A proline stood in a loop at the binding site of the target, a response regulator from Acetobacteraceae. The site also took in a helix bearing aliphatic and acidic side chains, so a binder had both nonpolar surface and negative charge to complement.

The target sequence, possibly a single domain of the protein, was: MQEHAATPRILVAEDEILAALAIEDELLGEGYAVEVAADGQAALEAARRRMPDLLLTDLRMPRLDGIGLIRALRGMAPLLPVVVMTGYVPSDGAAAFRQDGEGPVALFSKPVDMDALILELRRLLPLVG

The starting design, a minibinder of 63 residues, was: SRNYEMTVFKRDGKYYAEFEGREYLAEALYERVKDSPTIKRNLVRLYGLVSQYGGRRTARFED

In silico complex, binder last:
Amino acid sequence: MQEHAATPRILVAEDEILAALAIEDELLGEGYAVEVAADGQAALEAARRRMPDLLLTDLRMPRLDGIGLIRALRGMAPLLPVVVMTGYVPSDGAAAFRQDGEGPVALFSKPVDMDALILELRRLLPLVG
Amino acid sequence: SRNYEMTVFKRDGKYYAEFEGREYLAEALYERVKDSPTIKRNLVRLYGLVSQYGGRRTARFED
Repeated sequence: MQEHAATPRILVAEDEILAALAIEDELLGEGYAVEVAADGQAALEAARRRMPDLLLTDLRMPRLDGIGLIRALRGMAPLLPVVVMTGYVPSDGAAAFRQDGEGPVALFSKPVDMDALILELRRLLPLVG
Repeated sequence: SRNYEMTVFKRDGKYYAEFEGREYLAEALYERVKDSPTIKRNLVRLYGLVSQYGGRRTARFED
């Protein structure tokens, strides 16, 4: 029994209100701790205060986009798992967002299948019983 | 069980849903139907289609 196990924390960077609400609702229902940021700069500031256990990010956001956010957070936590939601999947897939020695990246094309997203989040960030 | 029809679209930078003869802001409908997972799921799905591809998107579903 781990007496000090913390609830896994997901930082969600998403600028569209309904998308953010739906994602937050699903993740809270799964048992994750969730912080939502409305753009990449807000997400970066949130991560500087408290690094999440996983980043779930849209790519197109105001101020700091998702690519910039991923690079900034990976500079602080190279092994941070990242899940990307994108309208365009690059030809080389997740490799477009991952350097050698960095943690995993998973891609989801928009519109995102929430069930598939949840399954992948469980694999990348297992819940502790 | 009931049959439902829902249409989602974007107008003036905001998302709307037509549901049960009324028009809502999409996020207001989401909160209004908090106790119906099927309606919420279809709203989110249609919203995703509109956000990505535009247009008016309609679903018929059963709850």

Every structure and outcome described here was a computed view of the interface, with nothing measured in a laboratory.

At the outset, the binder's second helix supplied most of the contacts. Its Val44 lay against target Ala22, Tyr47 against target Glu16, Leu18 and Ala19, and Leu49, Gln52 and Tyr53 around the target's proline, Pro111. Binder Tyr15, Tyr47 and Ser51 hydrogen-bonded to target Glu16, while binder Tyr30 and Lys40 engaged target Asp25. Each variant was made from, and compared with, the best design up to that point, called the reference.

The p.Ala28Asp variant's predicted binding roughly paralleled that of the reference. Position 28, in the binder's first helix, made no lasting contact with the target as either alanine or aspartate. The salt bridge from binder Lys40 to target Asp25 disappeared at no evident cost, and the starting design remained the reference.

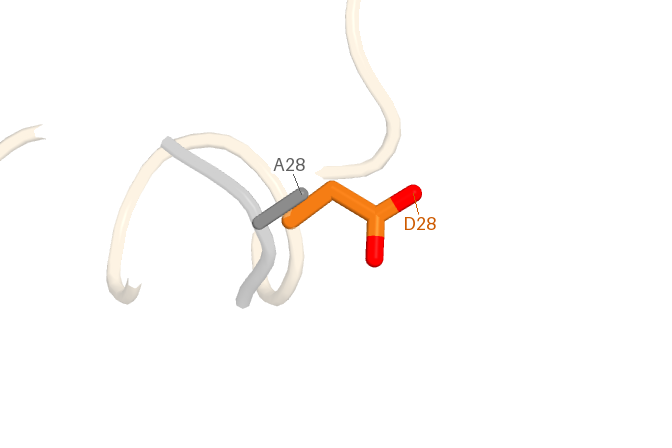
The p.Ala28Asp replacement, with the old side chain gray and the new one orange; target residues, blue in these close-ups, were too distant to be drawn. Throughout, dashed lines are the polar contacts of just the one model drawn; the text follows the consensus of the predictions, so the two can differ.

For the p.Ser36Glu variant, predicted affinity rose. Neither side chain at this binder loop position touched the target steadily, so the contacts did not explain the gain. Glu36 was carried forward in the new reference.

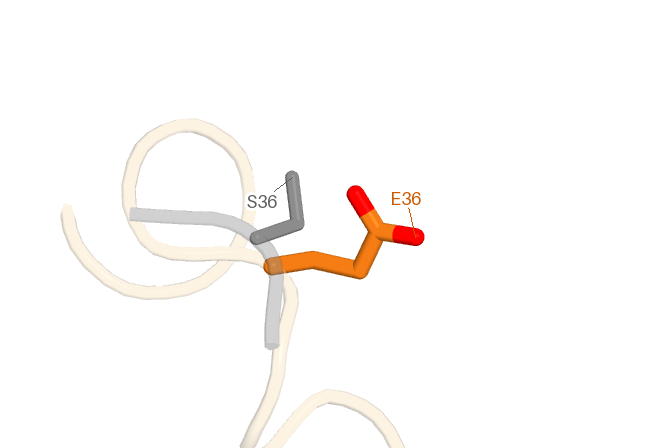
The p.Ser36Glu replacement, with no target residue near enough to draw.

The variant combining p.Glu27Lys, p.Pro37Arg and p.Gln52Arg was predicted to lose affinity. Binder position 27, in the first helix, exchanged packing against target Ile17 for a salt bridge with Glu16. Position 52 left target Lys110 and Pro111 to pair with Glu26 and Asp115, and position 37 stayed out of contact. The binder shifted, losing the hydrogen bonds from its Tyr15 and Tyr30. The new ion pairs apparently did not repay what was given up, although no single replacement could be blamed. None was kept.

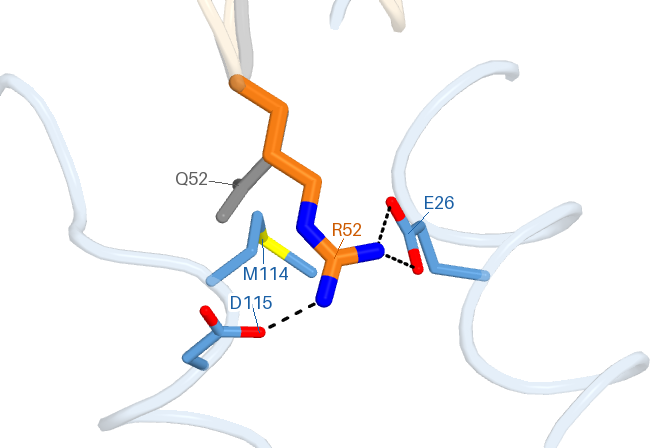
The p.Gln52Arg replacement beside target Glu26, Met114 and Asp115, with the old binder overlaid on the new pose.

The p.Gly48Trp variant's modelled binding far outperformed that of the reference. Glycine, in the binder's second helix, had only grazed target Pro111. Tryptophan reached Ala19, Ala22 and Ile23 on the target helix as well as Val112 and Met114, and hydrogen-bonded to the Val112 backbone. The small alanines plausibly left a hollow that suited a broad indole ring with its own hydrogen-bond donor.

The binder also resettled. Its Arg41 and Arg45 formed salt bridges with target Asp25 and Glu26, respectively, and its Glu27 met target Leu18. Binder Tyr15 released target Glu16, and binder Tyr30 released target Ala22 and Asp25. This variant became the reference.

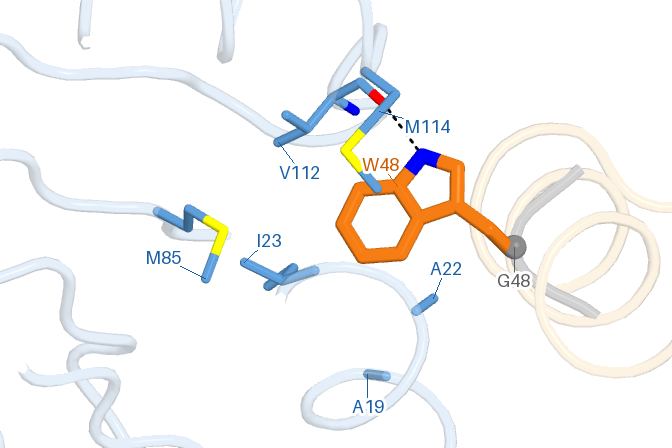
The p.Gly48Trp replacement among target Ala19, Ala22, Ile23, Met85, Val112 and Met114, with the old binder overlaid on the new pose.

For the p.Gln52Ser variant, computed affinity fell steeply. Binder Gln52 had rested against target Pro111 and Val112 and hydrogen-bonded to the Val112 backbone, whereas serine scarcely reached either. Serine can also donate a hydrogen bond, but it was probably too short to do so here. Glutamine was retained.

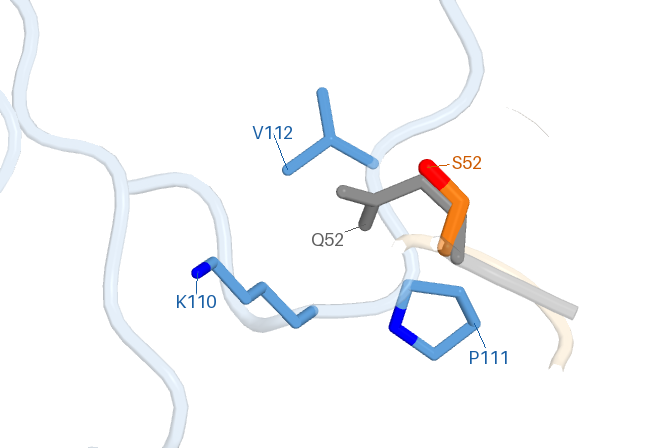
The p.Gln52Ser replacement beside target Lys110, Pro111 and Val112.

The p.Trp48Ile variant was expected to lose much of its affinity. No reliable placement of the binder emerged, so new contacts could not be assigned. Isoleucine is hydrophobic but lacks the indole's breadth and NH group, and it presumably could not span the space between the target helix and Val112. The reference stood.

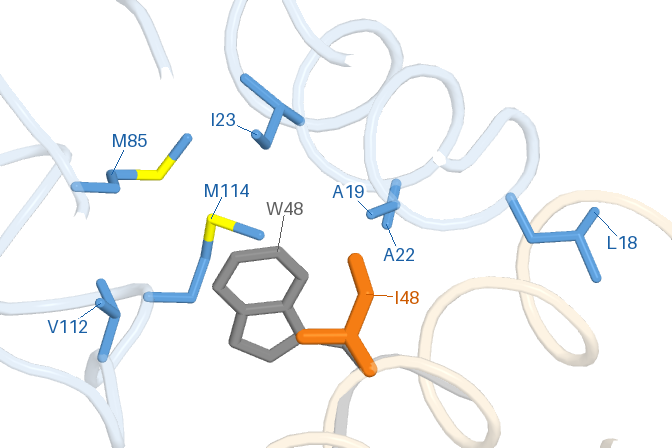
The p.Trp48Ile replacement, overlaid on the earlier pose near target Ala19, Ala22, Ile23, Val112 and Met114.

With p.Tyr47Ile, p.Trp48Gly and p.Tyr53Leu together, predicted binding greatly underperformed that of the reference. The binder gave up the aromatic rings that had covered target Leu18 and Ala19, the hollow, and Pro111, and its position on the target became uncertain. Losing tryptophan was a likely contributor, but earlier designs had docked with Gly48, so the other replacements may also have mattered. The set was discarded.

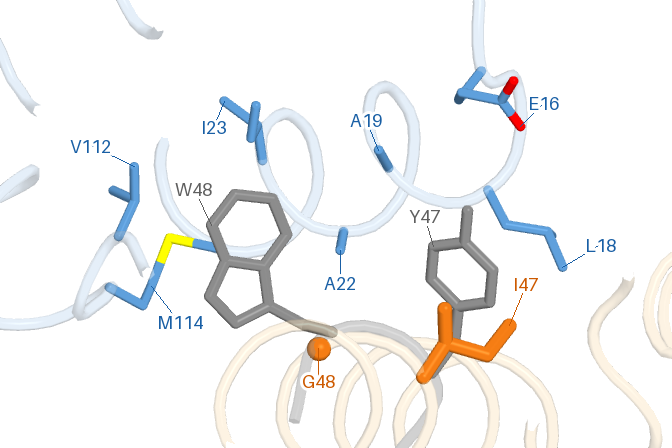
The p.Trp48Gly and p.Tyr47Ile replacements, overlaid on the earlier pose near target Glu16, Leu18, Ala19, Ala22 and Val112.

For the variant carrying p.Arg22Lys, p.Val33Ile and p.Asp63Ala, modelled affinity rose. These binder positions, in the third strand, first helix and fourth strand, had no persistent target contact before or after. Elsewhere, binder Val44 gained packing against target Leu21 and binder Arg41 against target Asp25, while binder Glu27 came near the like-charged target Glu16. The benefit may have been an indirect adjustment of fit, and it could not be assigned to any one replacement. All three entered the reference.

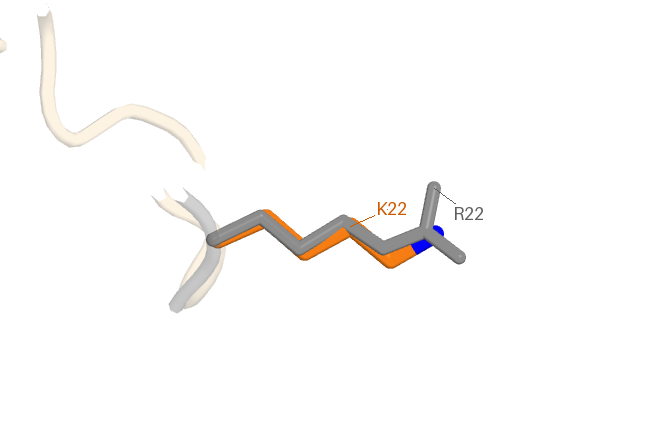
The p.Arg22Lys replacement, with no target residue near enough to draw.

The p.Tyr30Arg variant was predicted to suffer a large loss of affinity. From the binder's first helix, tyrosine had covered target Leu18 and Leu21. Arginine kept Leu21 and added a salt bridge with target Asp25, but let go of Leu18. Neither that bridge nor the separation of binder Glu27 from target Glu16 compensated, suggesting that a ring over the leucines was worth more than favorable charge. Tyrosine stayed.

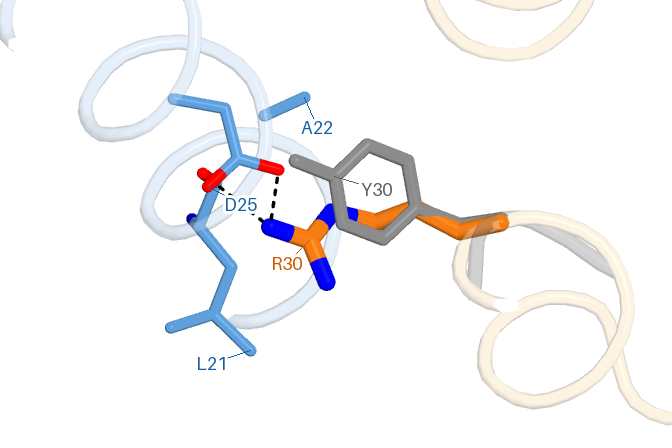
The p.Tyr30Arg replacement beside target Leu21, Ala22 and Asp25, with the old binder overlaid on the new pose.

The p.Tyr53Leu variant's computed binding fell far short of the reference's. Leucine still touched target Pro111, as tyrosine had, but binder Arg41 and Val44 lost their packing against target Asp25 and Leu21. Aromatic faces associate favorably with proline rings, and leucine may have seated the second helix less well, though the contacts only partly explained so large a drop. The replacement was not adopted.

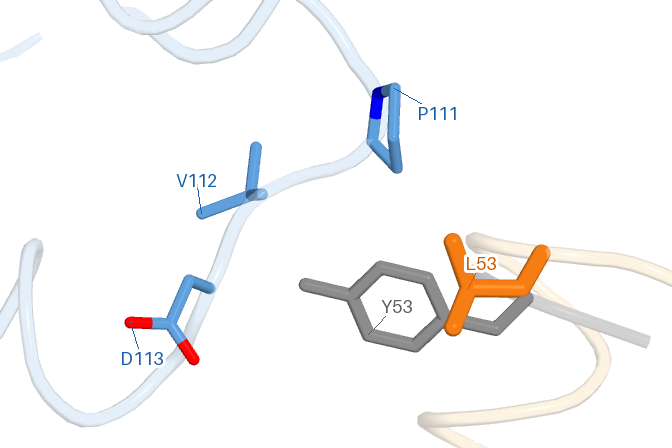
The p.Tyr53Leu replacement beside target Pro111, Val112 and Asp113.

For the variant with p.Asn3Leu, p.Trp48Ala and p.Ser51Glu, predicted affinity dropped sharply. No dependable complex was obtained. In the reference, binder Asn3 in the first strand and Ser51 in the second helix lacked stable target contacts, so trading the indole for a methyl group was the likeliest cause, although it was not tested alone. The reference was unchanged.

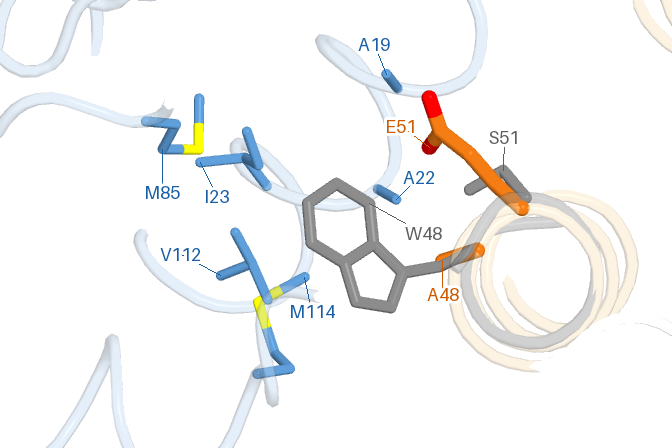
The p.Trp48Ala and p.Ser51Glu replacements, overlaid on the earlier pose near target Ala19, Ala22, Ile23, Val112 and Met114.

The p.Arg41Tyr variant was expected to lose affinity. Binder Arg41 had lain along target Asp25 and formed a salt bridge with it. Neutral tyrosine merely brushed that residue, and binder Val44 parted from target Leu21. This acidic spot seemed to prefer a flexible cation to a ring, and arginine was kept.

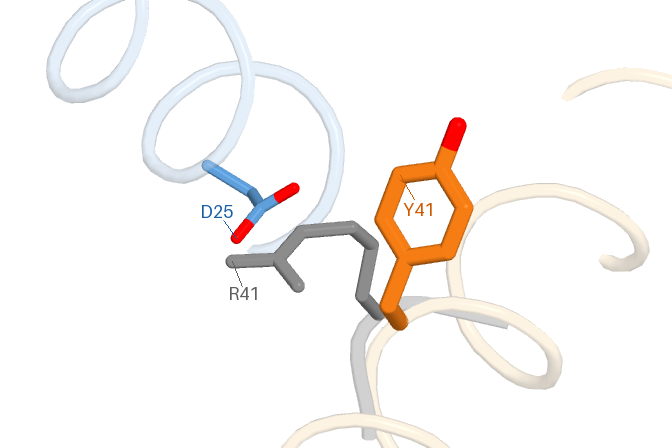
The p.Arg41Tyr replacement beside target Asp25.

The p.Tyr30Glu variant's predicted binding underperformed that of the reference by a wide margin. The binder could no longer be placed with confidence. Glutamate removed the ring from target Leu18 and Leu21 and would have brought negative charge toward a nonpolar patch bordered by target Asp25, both plausible penalties. It was set aside.

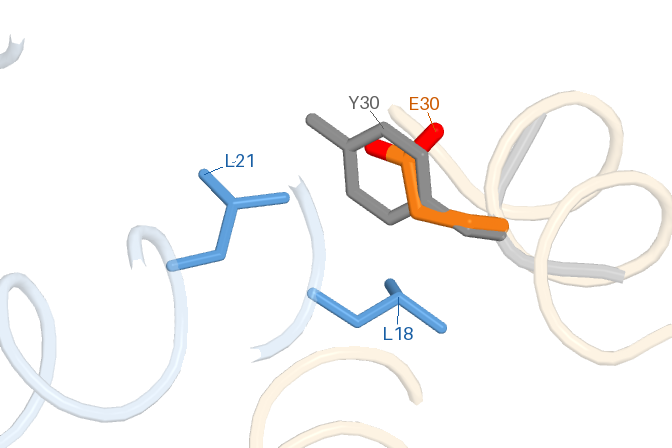
The p.Tyr30Glu replacement, overlaid on the earlier pose near target Leu18 and Leu21.

For the p.Trp48Tyr variant, modelled affinity fell heavily. The bound arrangement was again uncertain. Tyrosine is aromatic and can donate a hydrogen bond, but its smaller ring and differently placed donor probably could not both fill the hollow and meet the backbone of target Val112. Tryptophan remained.

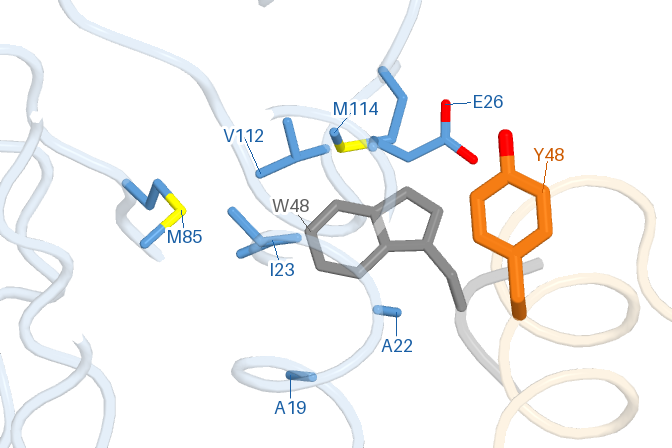
The p.Trp48Tyr replacement among target Ala19, Ala22, Ile23, Glu26, Met85, Val112 and Met114.

The p.Trp48Ile replacement, now made in the updated reference, was again predicted to cost a great deal of affinity. As before, it yielded no trustworthy pose and was dropped. Binder Lys22, Ile33 and Ala63 evidently could not make up for the indole's packing and hydrogen bond.

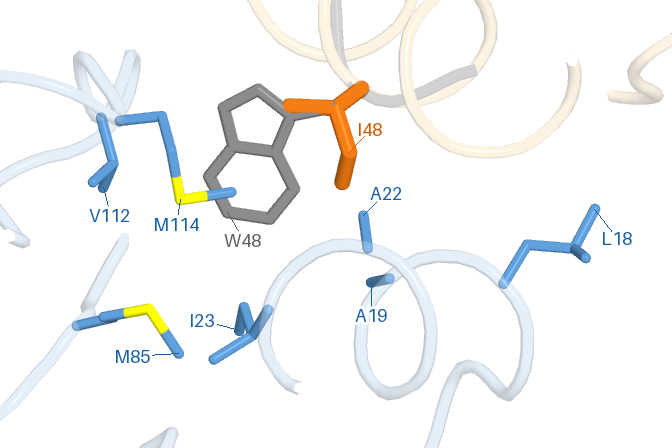
The p.Trp48Ile replacement, overlaid on the earlier pose near target Leu18, Ala19, Ala22, Ile23, Val112 and Met114.

With p.Tyr30His, p.Arg45Gln and p.Tyr47Phe combined, computed binding trailed far behind that of the reference. Binder His30 kept target Leu18 and Leu21 and added Ala22. Binder Gln45 hydrogen-bonded to the target's Val112 backbone in place of salt bridges with Asp25 and Glu26, and binder Phe47 kept target Leu18 but traded Ala19 for Glu16. As the binder shifted, its Lys40 paired with target Asp25, its Arg41 reached target Glu26 and Met114, and its Glu27 left target Leu18. The rearranged interface seemed a poorer fit despite its new contacts, but the individual effects could not be separated. None of the replacements was retained.

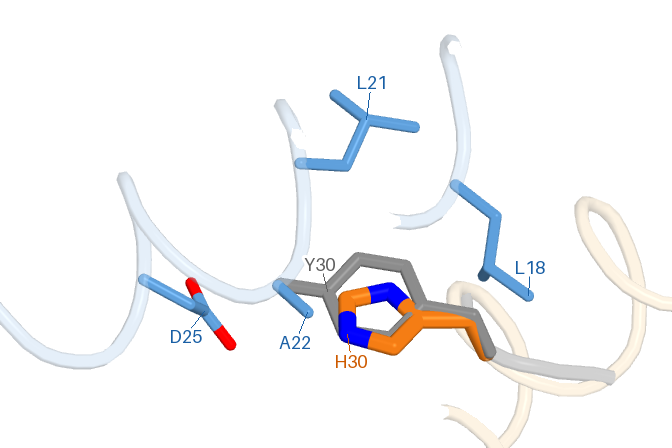
The p.Tyr30His replacement beside target Leu18, Leu21, Ala22 and Asp25, with the old binder overlaid on the new pose.

The best design overall carried p.Arg22Lys, p.Val33Ile, p.Ser36Glu, p.Gly48Trp and p.Asp63Ala. Its interface was modelled with confidence, and its predicted binding far exceeded that of the starting design.

Its sequence was: SRNYEMTVFKRDGKYYAEFEGKEYLAEALYERIKDEPTIKRNLVRLYWLVSQYGGRRTARFEA

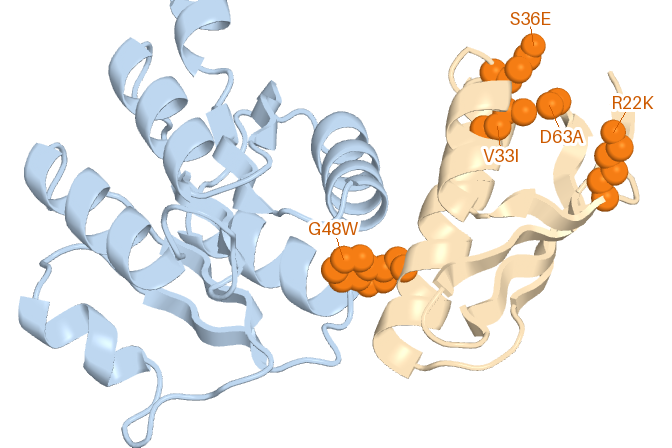
The whole final complex, with the target pale blue, the binder pale orange, and side chains that differed from the start as orange spheres.

Above all, the predictions favored tryptophan at binder position 48, lodged among target Ala19, Ala22, Ile23, Val112 and Met114 and bonded to the Val112 backbone. They also favored a long polar glutamine at binder position 52 to reach that backbone, tyrosine at 53 against target Pro111, and tyrosine at 30 over target Leu18 and Leu21. Arginine at binder position 41 suited target Asp25. Binder Arg45 paired with target Asp25 and Glu26, and binder Glu27, Val44 and Tyr47 covered the target's aliphatic residues, though none of these was tested alone. The predictions disfavored smaller side chains at binder positions 48 and 52, charge of either sign at 30, leucine at 53, and loss of the cation at 41. Salt bridges gained at the expense of established packing did not improve predicted binding.